The target is a Cu-Zn superoxide dismutase from Sphingomonadaceae, an enzyme that disposes of superoxide radicals. The site lies mostly on its β-strands, with a few loop residues nearby.

Target sequence: MFKISFAATSLLFVGCAFGAPALAHEHHHGGKAIADIVDGQGQTKGQAILTQHKDGIHVDVKAVGLPAGVHAVHIHTTGTCTGPDFTSAGGHWNPGKKQHGHDNPAGAHKGDMPNMTVGADGTGMLTTTVKGATLKGGSEPLFDADGAAIVVHAAADDYKTDPTGNAGGRLGCGIVKAE

The binder is a nanobody, which starts as: QVQLVESGGGLVQAGGSLRLSCAVSGRTSSDFALGWFRQAPGKEREFVATIVLSDGMTLYADSVKGRFTISRDTAKNMVFLQMNSLKIEDTALYYCAVLNYGRGSTVNSESSYDYWGQGTQVTVSS

Residues are numbered sequentially along each chain, without an antibody scheme. All structures and binding effects here are computed, and none is measured. Each design is compared with the incumbent, the best so far, which at first is the starting nanobody.

Binder Val52, in CDR2, rests against target Asp60. Could Val52→Arg give the binder a tighter hold on the target?

No, the predicted hold is far looser, and no reliable bound arrangement emerges. Although arginine might pair with aspartate, the space that suits valine probably cannot take so long a side chain.

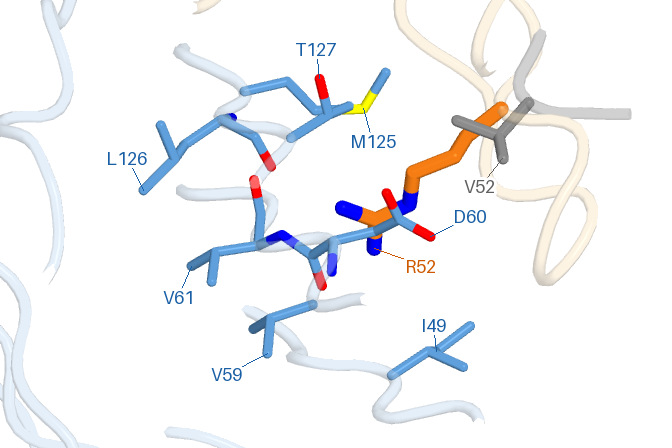
Val52→Arg is overlaid on the earlier pose near target Asp60 and Met125, with the old side chain gray, the new one orange and target residues blue. Each close-up shows one of several predicted models, with close polar atoms joined by dashes; only those that persist from model to model count as bonds in the text.

Binder Asp55, in CDR2, touches target Ile49 and lies near the similarly charged Asp60, while binder Ser105, in CDR3, hydrogen-bonds backbone to backbone with target Thr127. How does Asp55→Glu/Ser105→Pro compare with the incumbent in affinity?

It falls far short in the prediction, with no trustworthy pose. Proline lacks a backbone NH and may disrupt the pairing, while glutamate keeps the unfavorable charge. Either could be responsible.

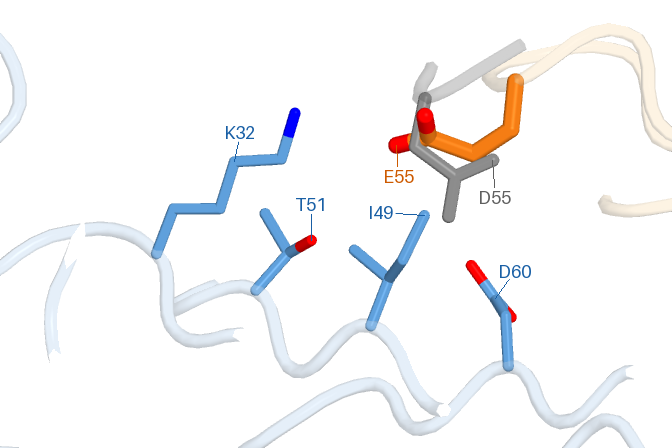
Asp55→Glu is shown near target Ile49 and Asp60.

What does Ser105→Gly, at the binder residue that pairs with target Thr127, do to the strength of the complex?

The complex is predicted to strengthen greatly, and this design becomes the incumbent. The backbone bond survives. Binder Leu99 now reaches target Thr127, binder Thr106 meets target Met116, and binder Asn108 bonds to the backbone of target Thr117, although binder Tyr101 loses its contacts with target Asp60 and Thr127. Glycine's small size and flexibility may let CDR3 settle more closely along the strand.

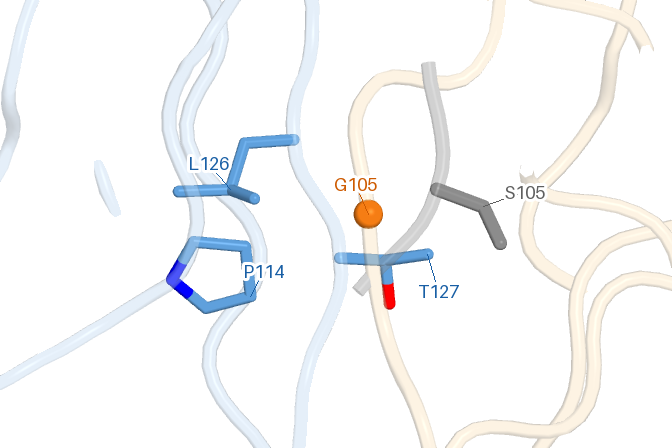
Ser105→Gly is shown near target Pro114, Leu126 and Thr127.

Binder Val107, in CDR3, lies against target Met125 and pairs with its backbone. Is it correct to say that Val107→Thr outperforms the incumbent?

Incorrect; it is predicted to bind less well. Threonine keeps both interactions and adds contact with target Thr127, but elsewhere binder Lys65 loses a salt bridge to target Asp121. A hydroxyl probably suits the greasy methionine less well than valine's methyl does.

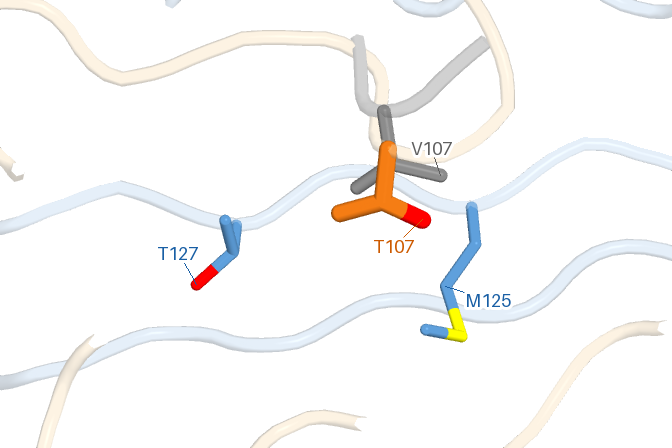
Val107→Thr is shown beside target Met125 and Thr127.

Binder Gly105 pairs with target Thr127, and binder Thr106 touches target Met116 and Thr117 while bonding to the backbones of Thr117 and Met125. Could Gly105→Leu/Thr106→Leu tighten the hold?

No, the computed hold is much looser, and the binder finds no dependable placement. Two leucines likely crowd this close approach, and position 106 loses its hydroxyl, though the effects cannot be separated.

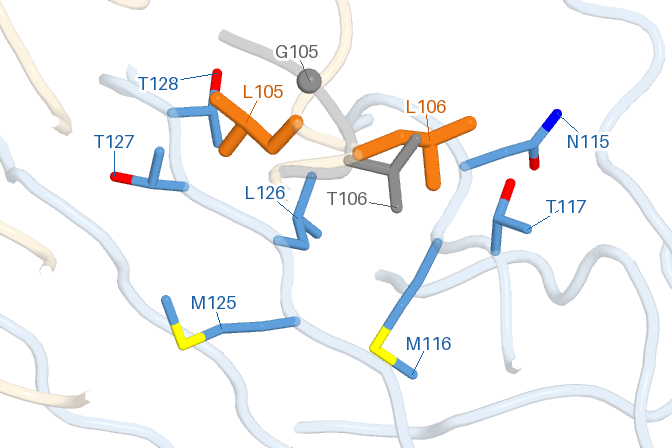
Gly105→Leu/Thr106→Leu is overlaid on the earlier pose near target Met116, Thr117, Met125 and Thr127.

Binder Ala33, in CDR1, only grazes target Thr127, while binder Thr106 sits against target Met116 and Thr117. How does Ala33→Pro/Thr106→Ser compare with the incumbent?

It outperforms it in predicted affinity and takes its place, keeping Gly105. Pro33 packs against target Thr127, and Ser106 preserves threonine's contacts and hydrogen bonds. Binder Tyr101 regains target Asp60 and Thr127, while binder Leu99 lets go of Thr127. Proline may fill a gap and serine may ease the fit, but neither can be credited alone.

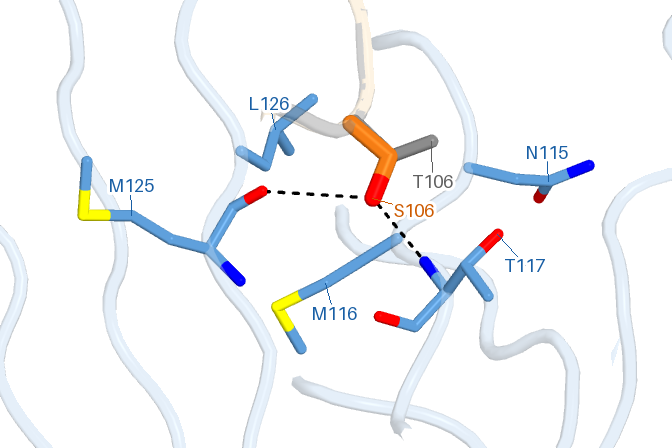
Thr106→Ser is shown near target Met116, Thr117 and Met125.

In CDR3, binder Gly102 brushes target Thr129 and Lys131, and binder Arg103 brushes target Pro114 and Thr128. What does Gly102→Pro/Arg103→Tyr do to the complex?

The prediction is a large weakening. Tyr103 reaches target His102 and makes a backbone hydrogen bond to target Thr128, but binder Tyr101 comes away from target His58 and Asp60. A reshaped loop may be trading valuable contacts for lesser ones.

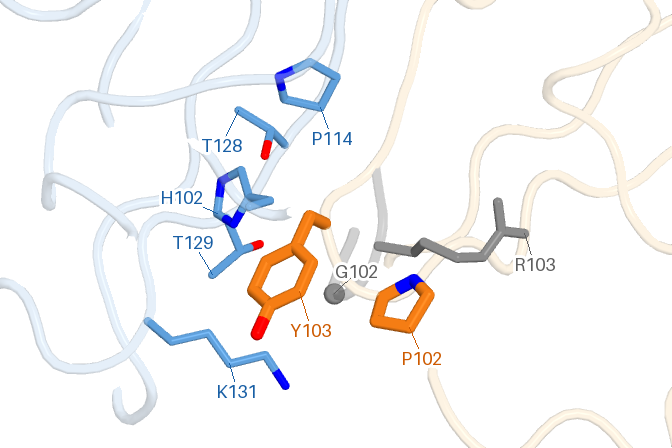
Gly102→Pro/Arg103→Tyr is shown near target His102, Thr128 and Lys131.

Binder Tyr101, in CDR3, lies against target His58, Asp60, Thr127 and Thr128, hydrogen-bonding to Asp60 and, through its backbone, to Thr129. Binder Asn108 bonds to the backbone of target Thr117. Is it correct that Tyr101→Trp/Asn108→Gly binds better than the incumbent?

Incorrect; it is expected to bind far worse, and no convincing pose results. Tryptophan is bulkier and lacks tyrosine's hydroxyl, and glycine has no side chain to offer Thr117, so both may contribute.

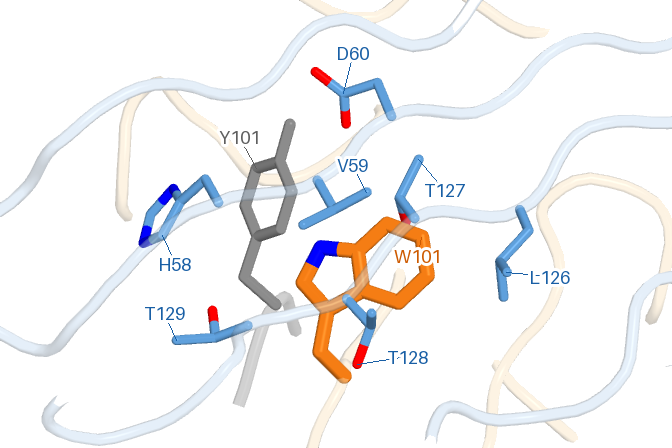
Tyr101→Trp is overlaid on the earlier pose near target His58, Asp60 and Thr127.

Binder Leu53, in CDR2, has no lasting contact with the target, and binder Gly102 only skims target Thr129 and Lys131. Could Leu53→Trp/Gly102→Asp tighten the hold?

No, the modelled hold stays similar, and the incumbent remains. Trp53 also makes no steady contact, while Asp102 comes near the like charge of target Asp55. Both positions seem too peripheral for these changes to matter much.

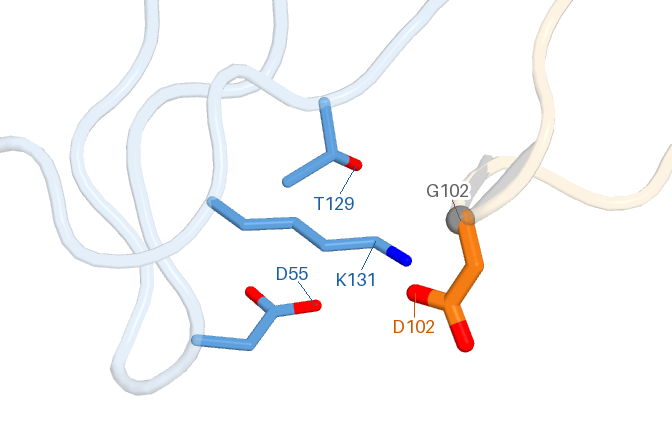
Gly102→Asp is shown near target Asp55, Thr129 and Lys131.

Binder Pro33 rests on target Thr127, and binder Asn108 bonds to the backbone of target Thr117. How does Pro33→Thr/Asn108→Leu compare with the incumbent?

Its predicted affinity falls well short. Thr33 still touches target Thr127, and Leu108 packs against target Thr117 without the hydrogen bond. Binder Ser106 also loses its bond to target Met125, and binder Leu59 leaves target Thr123. The lost polar links are a plausible cause, though removing the proline may matter too.

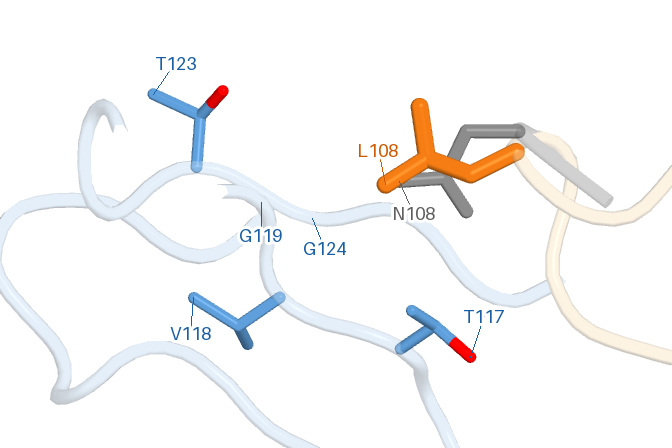
Asn108→Leu is shown near target Thr117, Gly119 and Thr123.

In CDR2, binder Thr50 hardly reaches target Met125, whereas binder Leu59 covers target Thr123, Gly124 and Met125. What does Thr50→Met/Leu59→Ser do to the complex?

It weakens it sharply in the prediction. Met50 gains contact with target Met125, but Ser59 touches only that residue, and binder Ser106 loses its packing on target Met116 and Thr117 and its bond to Met125. Serine may cover too little surface, or the added methionine may push CDR3 aside.

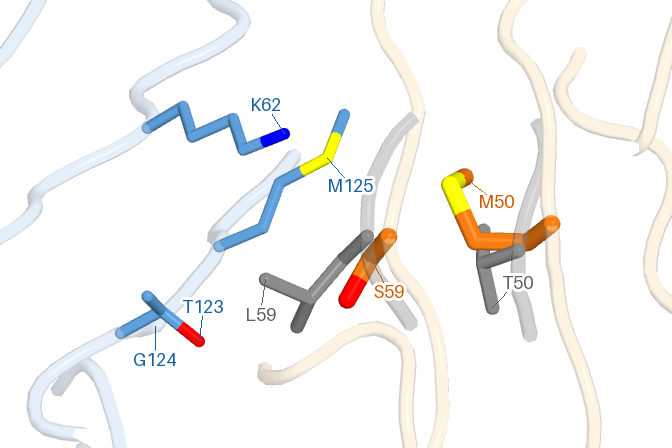
Thr50→Met/Leu59→Ser is shown near target Thr123, Gly124 and Met125.

Binder Asp31, in CDR1, touches target His53 and hydrogen-bonds to target His58, which binder Tyr101 also contacts along with Asp60 and Thr127 to Thr129. Is it correct that Asp31→His/Tyr101→His outperforms the incumbent?

Incorrect; predicted binding is far poorer. His31 touches target His58 without a hydrogen bond, and His101 keeps no steady contact. The smaller ring probably cannot span the strands as tyrosine does, though the loss of Asp31 may share the blame.

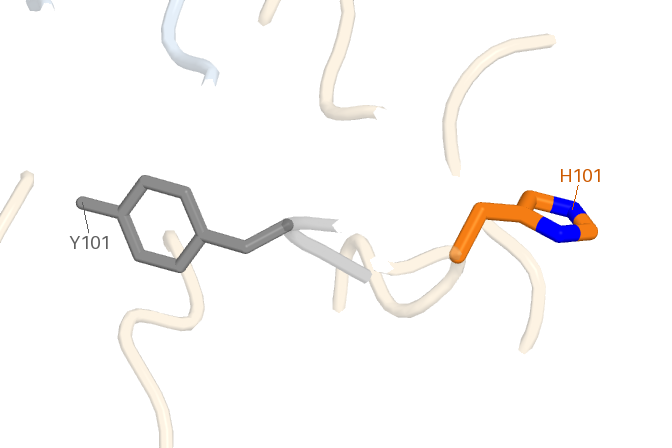
Tyr101→His is shown with the old binder overlaid on the new pose and no target residue near enough to draw.

Could Gly102→Asp alone, where the binder just brushes target Thr129 and Lys131, give a tighter hold?

No, the expected hold is about the same, so the change is not kept. Aspartate touches the same residues just as lightly and forms no salt bridge with the lysine, suggesting that it sits mostly in solvent.

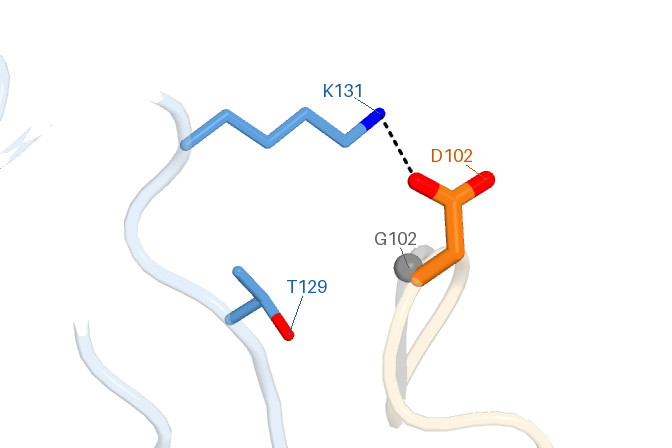
Gly102→Asp is shown beside target Thr129 and Lys131.

Binder Tyr101 bridges target His58 and Asp60 on one strand and Thr127 to Thr129 on another. How does Tyr101→Asn compare with the incumbent?

It falls far below it in computed affinity. Asn101 has no persistent contact, and new contacts from binder Leu99, Arg103 and Val107 to target Thr127 and Thr128 do not compensate. This single change shows the tyrosine's importance in the predictions, probably because its reach and flat ring fit across the strands.

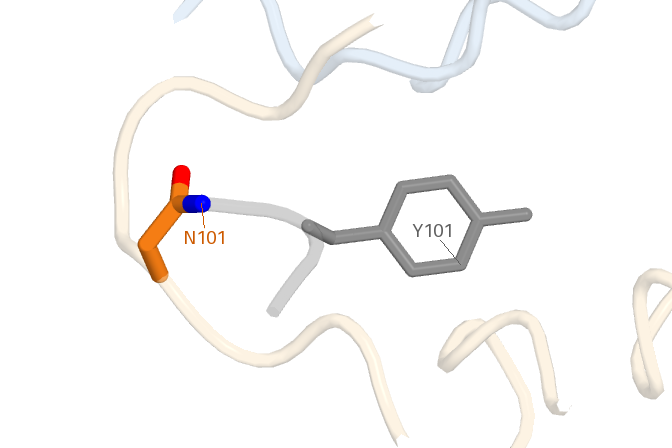
Tyr101→Asn is shown with the old binder overlaid on the new pose and no target residue near enough to draw.

Binder Gly104, in CDR3, lightly touches target Pro114, Thr127 and Thr128. What does Gly104→Ser do to the complex?

It is predicted to weaken it greatly. Serine packs against target Thr128 and hydrogen-bonds to it, but binder Tyr101 loses target Asp60 and Thr127. Even a small side chain here may shift a loop whose shape depends on glycine.

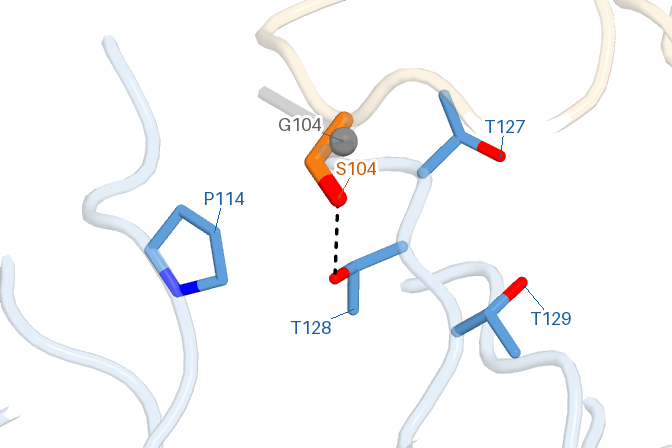
Gly104→Ser is shown near target Pro114, Thr127 and Thr128.

The best design overall carries Ala33→Pro/Ser105→Gly/Thr106→Ser. It is predicted to bind far better than the starting nanobody, with a confidently modelled interface.

Final sequence: QVQLVESGGGLVQAGGSLRLSCAVSGRTSSDFPLGWFRQAPGKEREFVATIVLSDGMTLYADSVKGRFTISRDTAKNMVFLQMNSLKIEDTALYYCAVLNYGRGGSVNSESSYDYWGQGTQVTVSS

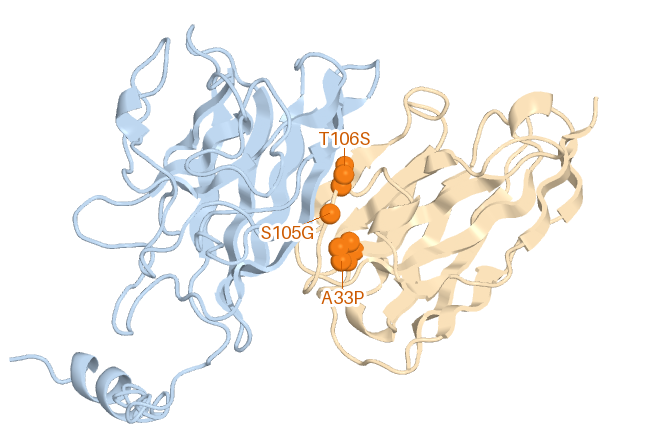
The final complex shows the target in pale blue, the binder in pale orange and the side chains that differ from the start as orange spheres.

The predictions favor a binder whose CDR3 lies closely along target Met125 to Thr129, pairing backbone to backbone. They prefer glycine at binder 104 and 105, nonpolar valine at 107, and tyrosine at 101 reaching across to target His58 and Asp60. Valine at 52 fits beside target Asp60.

Evidence from paired changes is less certain. It supports proline at binder 33 against target Thr127, a small hydroxyl-bearing residue at 106 and asparagine at 108 for the backbone of target Thr117, leucine at 59 over target Thr123 to Met125, and aspartate at 31 for target His58. Binder 53 and 102 tolerate the tryptophan and aspartate tried there, without gain.

The predictions argue against arginine at binder 52, bulk at 104 to 106, replacing Tyr101, and adding a local contact at the expense of the loop's overall fit.